Q: What chemical problem does this site on holo-[acyl-carrier-protein] synthase from Pseudomonadota pose for a nanobody?

The target: MIYGIGVDIVEIARIKRAYERWGRRFAEKILGPTELEHFAVTRTPVRFLAMRFAAKEAVSKAFGTGFKQGVSPRQIEVRHNTAGKPALTFLGSVSEIAEHENIAASYLSMADEREYAIAYVVLEQLVVPS

The starting binder: QVQLVETGGGLVQAGGSLRLSCVASGGTFSTYNMGWFRQAPGKERDFVAGINEGGSYTYYQDSVKGRFTISRDNAKNTVYLQMNSLKPEDTAVYYCKAGKGFRSNGRRRNRVWGRGTLVTVSS

The two are predicted to dock like this:
């Protein structure tokens, strides 16, 4: 059963301005530990950040929680399998929310254009019949 | 299939310290996120602390911050919970959990639980 759906669109110029002003500190507020390792070697840091910022916003919308005390974008990692397809790993309190809500599956698609990045998330819940 | 065994539980007086160990076998321990949970009598199982695969990210329930420390030794396939300044409210069965993220556009990967170890904190 679909638990929630989230979509987010991000202006890449907004991410560029934030990255130019704050540098790595901005990336560290958004990216989890595994993502930071990949960020360190990307040729396109602004697009890397924009795509993941959109993905993490879309996840928070799919949960309906937003980012509030104890819930952070760094707790939502976008990783890629050997075929290059994106997958989600939750850490910290986001992982515990997903456990509590019986989230059984996740789906993520991302795209970008010259000016924008977009991400779309579907979360499925295992519902026990009454 | 990974298997988890907790040890180190016991009776301790309030204000004391205890270290729990969770040893993993039958799998690649370094690929799992690890966590500690606890269940007091008559209550639901609650999260206590978590640690990512490499050990660079840790997270704690507010009630244990500053008193409990999670750590891992991937060479020994072991995750630890150092519990200091113990209170009677910390009395519970403590469970170790191993998990992984979701498959790409797919199901959450299997999660594994240990059998638990009892911690009793006397006043």

A: The site mixes strands and helices, with backbone groups, greasy side chains and charges lying close together. A binder must cover nonpolar surface while replacing the water that polar groups give up. All structures and outcomes here are computed predictions, not assay results. Numbering is sequential along each chain, not by an antibody scheme.

Q: How do binder Glu53 to Asp, Arg103 to Gly and Arg107 to Glu change affinity?

A: They are predicted to lower it sharply. In the parent, meaning the best design so far, Glu53 forms a salt bridge with target Arg79, while both binder arginines only graze the surface. The variant has no reliable placement, so the cause is unclear.

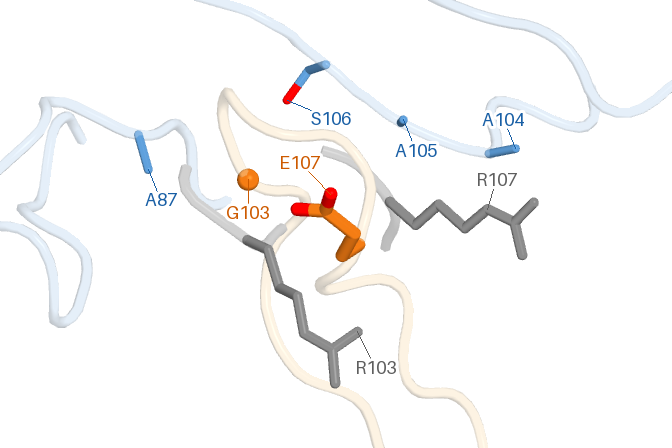
Arg103 to Gly and Arg107 to Glu, old side chains gray and new orange, with target Ala87, Ala104, Ala105 and Ser106 in blue. Only one of the repeated predictions is pictured each time, with dashes for its possible hydrogen bonds; only those that persist from model to model count as bonds in the text.

Q: Is binding impaired or enhanced by Gly54 to Tyr, Gly101 to Ala, Arg107 to Glu and Arg109 to Trp?

A: Predicted binding is enhanced, and this becomes the parent. Arg109 has no steady partner, whereas Trp109 lies against target Phe90, Ala98, Ile103, Ala104 and Ala105, pairing backbones with Ala104. A large ring plausibly suits that nonpolar patch, though no change is isolated. Binder Ala101 gains a backbone hydrogen bond to target Thr89, while binder Tyr54 and Glu107 touch only lightly. The pose also shifts, moving binder Phe102 from target Leu88 and Phe90 to Arg79, His80 and Asn81.

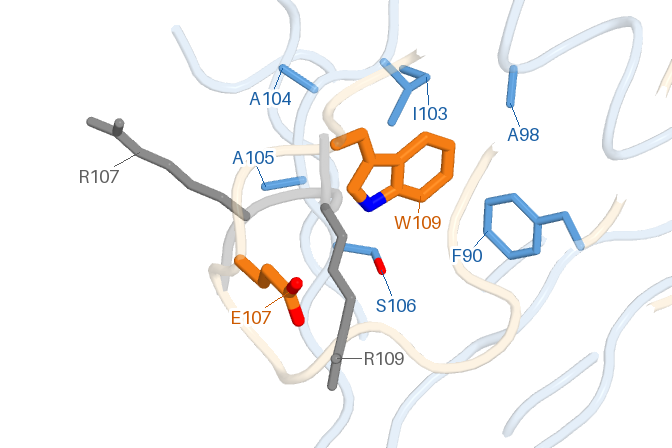
Arg109 to Trp and Arg107 to Glu near target Phe90, Ile103 and Ala104, with the old binder overlaid on the new pose.

Q: Would Lys97 to Asn, Glu107 to Gly, Trp109 to Tyr and Arg111 to Lys leave it binding any differently?

A: Yes, far more weakly in the prediction. Binder positions 97 and 111 both lose salt bridges to target Glu99, and 111 loses its hydrogen bond to target Ile103's backbone. Tyr109 gains a hydrogen bond to target Ser106 but no longer reaches Ala98. Lost charge pairing may explain much of the drop.

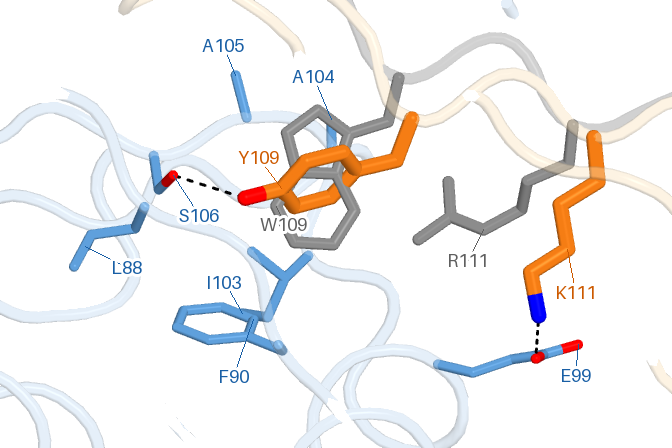
Trp109 to Tyr and Arg111 to Lys beside target Phe90, Glu99, Ile103 and Ser106.

Q: Would Asn52 to Asp, Glu53 to Asp, Ala101 to Gly and Trp109 to Gly help or hurt?

A: They are expected to hurt badly, and no dependable pose emerges. Removing the ring that covers the target's Phe90 patch is a likely cause, but the other changes could contribute.

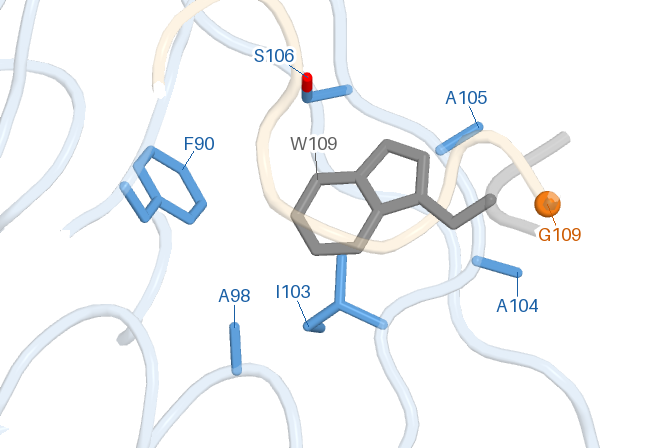
Trp109 to Gly, overlaid on the parent's pose, with target Phe90, Ala98 and Ile103.

Q: Is Glu53 to Trp predicted to strengthen or weaken binding?

A: It is predicted to weaken it greatly, leaving the pose uncertain. Tryptophan cannot replace the salt bridge to target Arg79, so the lost charge, the added bulk or both may be responsible.

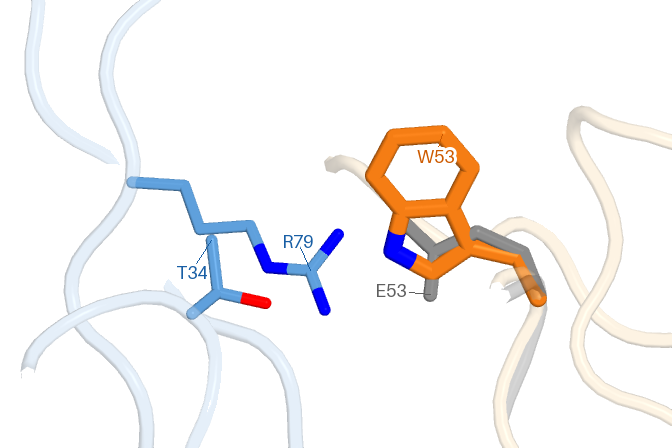
Glu53 to Trp, overlaid on the parent's pose, with target Thr34 and Arg79.

Q: How does Tyr57 to Gln change affinity?

A: It lowers predicted affinity. Tyrosine rests on target Pro33 and Leu91, while glutamine keeps only Pro33. A flexible polar chain probably covers this nonpolar pair less well than a ring.

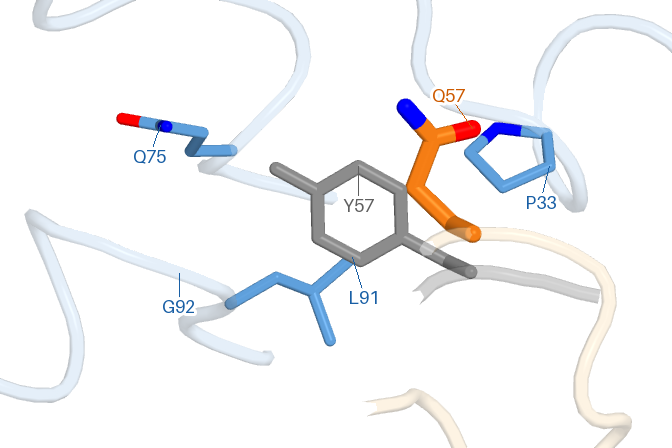
Tyr57 to Gln beside target Pro33, Gln75, Leu91 and Gly92.

Q: Is binding impaired or enhanced by Tyr57 to Phe, Tyr59 to Phe and Lys97 to Leu?

A: Modelled binding is severely impaired. The parent's tyrosines cover target Pro33, Leu91 and Gly92, and its Lys97 pairs with target Glu99. The rings remain, but two hydroxyls and a charge go, and without a trustworthy pose their effects cannot be separated.

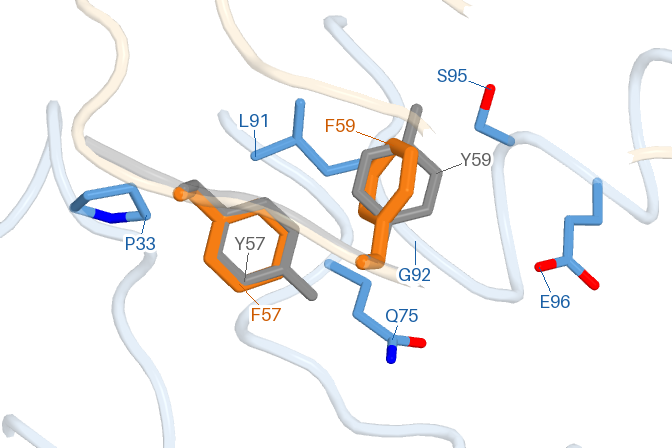
Tyr57 to Phe and Tyr59 to Phe, overlaid on the parent's pose, with target Pro33, Leu91 and Gly92.

Q: Would Tyr57 to Lys, Phe102 to Tyr, Gly106 to Ser and Arg111 to Gln make it bind any differently?

A: Yes, computed binding is much weaker, with no settled pose. All four positions contact the target in the parent, including Gly106, which pairs backbones with target Ser106, and Arg111, which bridges to target Glu99. Any of them could matter.

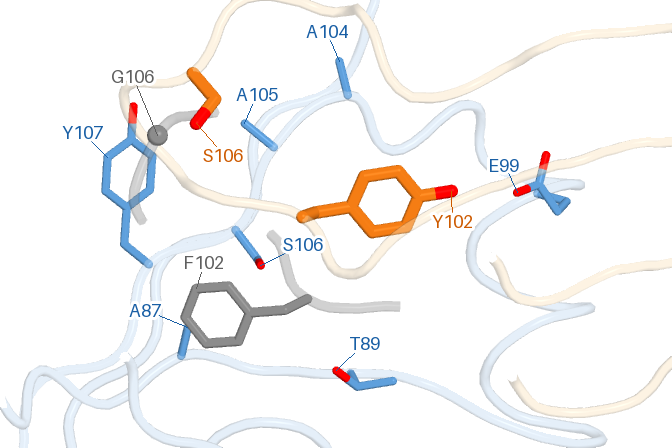
Phe102 to Tyr and Gly106 to Ser, overlaid on the parent's pose, with target Ala87, Ser106 and Tyr107.

Q: Would Tyr59 to Leu help or hurt the interaction?

A: It is predicted to hurt considerably. Tyrosine lies against target Gly92, whereas leucine meets target Leu91 instead. Glycine leaves the backbone exposed, and a flat ring may fit there better than a branched chain.

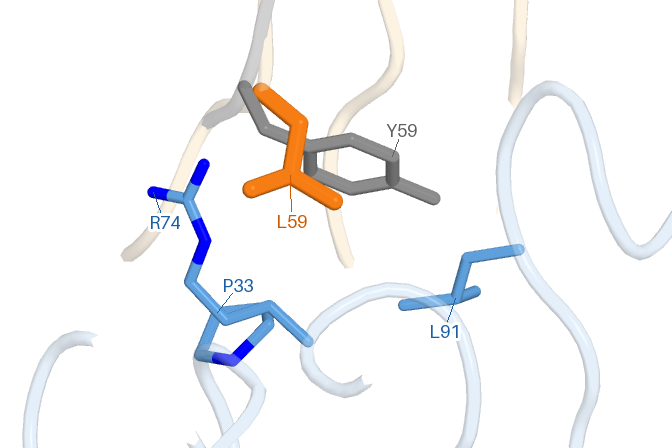
Tyr59 to Leu near target Pro33, Arg74 and Leu91, with the old binder overlaid on the new pose.

Q: Are Asn33 to Ile, Tyr59 to His and Gly106 to Trp predicted to strengthen or weaken binding?

A: They are predicted to weaken it greatly. The ring over target Gly92 changes, and bulk arrives where the binder's backbone meets target Ser106. Crowding is possible, but there is no reliable structure to show it.

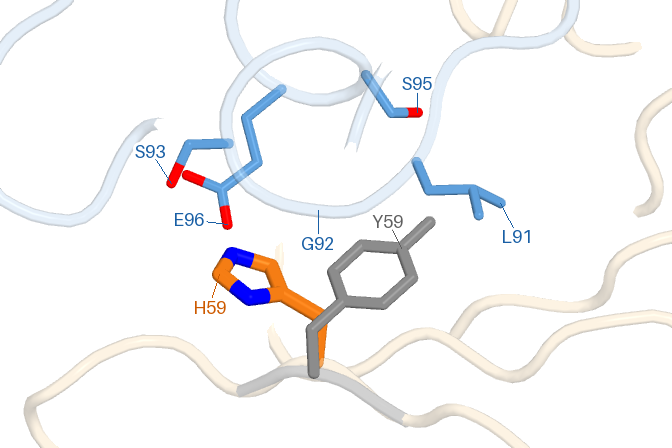
Tyr59 to His, overlaid on the parent's pose, with target Leu91, Gly92 and Ser93.

Q: How does Phe102 to Ile change affinity?

A: It raises predicted affinity and is carried forward. Phenylalanine touches target Arg79, His80, Asn81 and Ala87, while isoleucine keeps only Arg79. Its binder neighbours gain, however: Arg103 pairs backbones with target Leu88, Ser104 hydrogen-bonds to target Asn81, and Asn105 rests against target Leu108. The smaller, strand-favoring residue may let this loop, CDR3, settle closer.

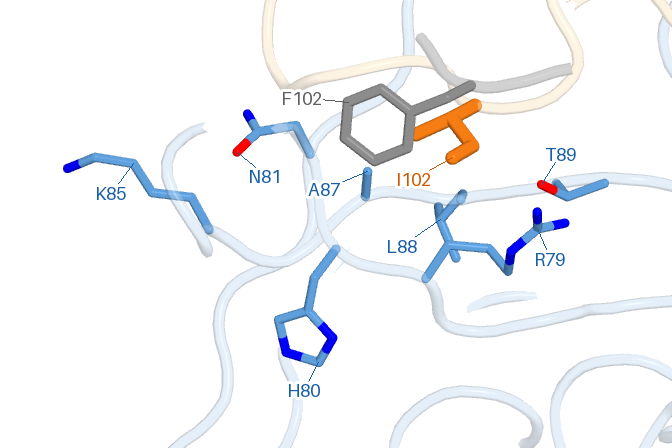
Phe102 to Ile beside target Arg79, His80, Asn81, Ala87 and Leu88.

Q: Is binding impaired or enhanced by Glu53 to Asp, Arg103 to Lys and Asn110 to Glu?

A: Computed binding is enhanced, and all three join the parent. Asp53 keeps the bridge to target Arg79. Lys103 keeps the backbone bond and adds packing against target Leu88 and Phe90, a plausible but unisolated source of the gain. Binder position 110 has no steady contact either way. Elsewhere, binder Ile102 reaches target Asn81, while binder Asn105 loses its packing with target Leu108.

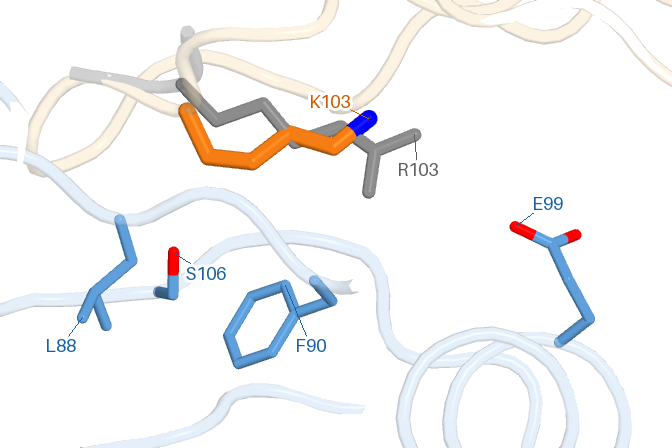
Arg103 to Lys beside target Leu88, Phe90, Glu99 and Ser106.

Q: Would Tyr57 to Ala, Ile102 to Val, Ser104 to Ile and Arg108 to Phe leave it binding any differently?

A: Yes, much more weakly by prediction, and its placement is doubtful. The changes remove the ring over target Pro33 and Leu91, the hydroxyl bonded to target Asn81 and the charge paired with target Glu124, and shorten the side chain against target Arg79. These losses may add up.

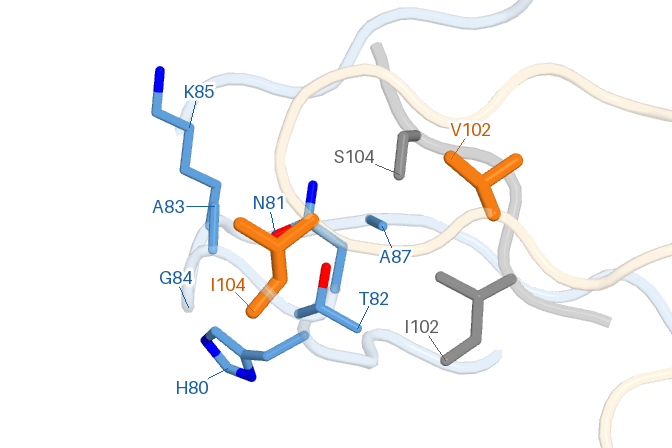
Ile102 to Val and Ser104 to Ile, overlaid on the parent's pose, with target His80, Asn81 and Ala87.

Q: Would Ile102 to Tyr help or hurt?

A: It is expected to hurt badly. Tyrosine still touches target Arg79 but loses target Asn81, as does binder Ser104. As with phenylalanine, a ring here seems to keep the loop from seating well.

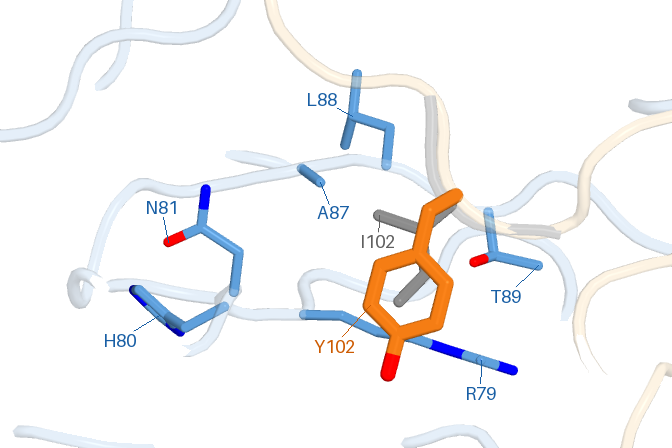
Ile102 to Tyr beside target Arg79, His80 and Asn81.

Q: Are Lys103 to Asn, Asn105 to Tyr, Gly106 to Trp and Arg111 to Leu predicted to strengthen or weaken binding?

A: They are predicted to weaken it sharply, with no convincing pose. This trial alters the stretch bonded to the backbone of target Leu88, Ser106 and Leu108 and removes a charge facing target Glu99, so no single cause stands out.

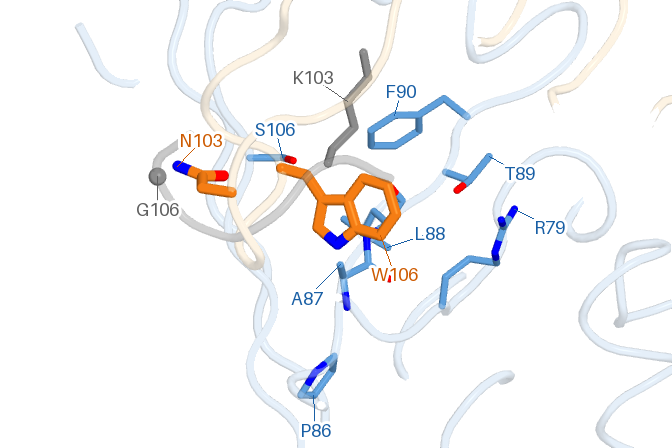
Gly106 to Trp and Lys103 to Asn, overlaid on the parent's pose, with target Leu88, Phe90 and Ser106.

Q: How does Asn33 to Tyr change affinity?

A: Predicted affinity falls steeply. Asparagine only brushes target Thr89, Phe90 and Leu91, so its contacts do not explain the drop. There may be no room for a ring, though the variant's pose is too uncertain to tell.

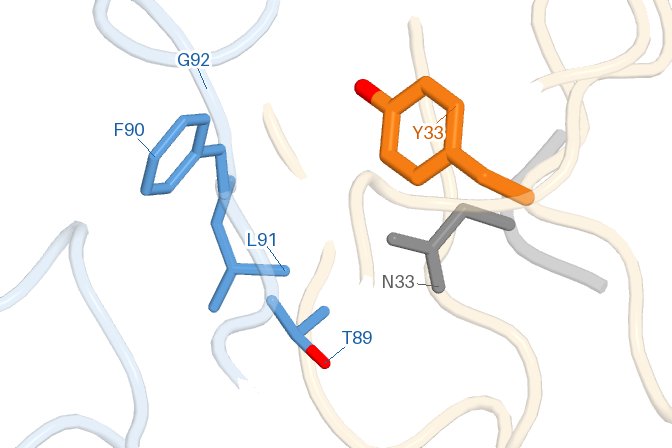
Asn33 to Tyr beside target Thr89, Phe90, Leu91 and Gly92.

Q: Which design is best overall?

A: This one: QVQLVETGGGLVQAGGSLRLSCVASGGTFSTYNMGWFRQAPGKERDFVAGINDYGSYTYYQDSVKGRFTISRDNAKNTVYLQMNSLKPEDTAVYYCKAGKAIKSNGERWERVWGRGTLVTVSS

It carries Glu53 to Asp, Gly54 to Tyr, Gly101 to Ala, Phe102 to Ile, Arg103 to Lys, Arg107 to Glu, Arg109 to Trp and Asn110 to Glu. Its predicted binding is far better than the starting design's, and its interface is confidently modelled.

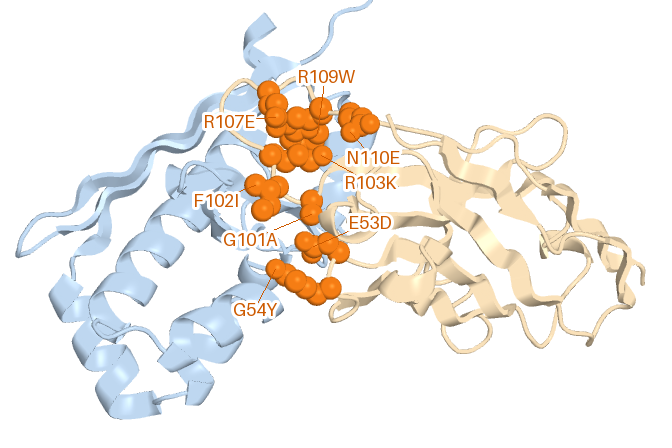
The whole complex, target pale blue and binder pale orange, with side chains that differ from the start as orange spheres.

Q: What does this target want from a binder?

A: The predictions favor a CDR3 whose positions 103, 106 and 109 pair backbones with target Leu88, Ser106 and Ala104. They prefer isoleucine to a ring at binder position 102. Binder Trp109 and Lys103 against the target's Phe90 patch, and glycine at binder 106, are also favored, though only on evidence from grouped changes.

Around that core, they favor an acid at binder 53 for target Arg79, binder Lys97 and Arg111 for target Glu99, and tyrosines at binder 57 and 59 over target Pro33 and Leu91 to Ser93. They argue against bulky rings at binder 33, 53 and 102, and possibly 106, and against giving up those two tyrosines or the paired charges.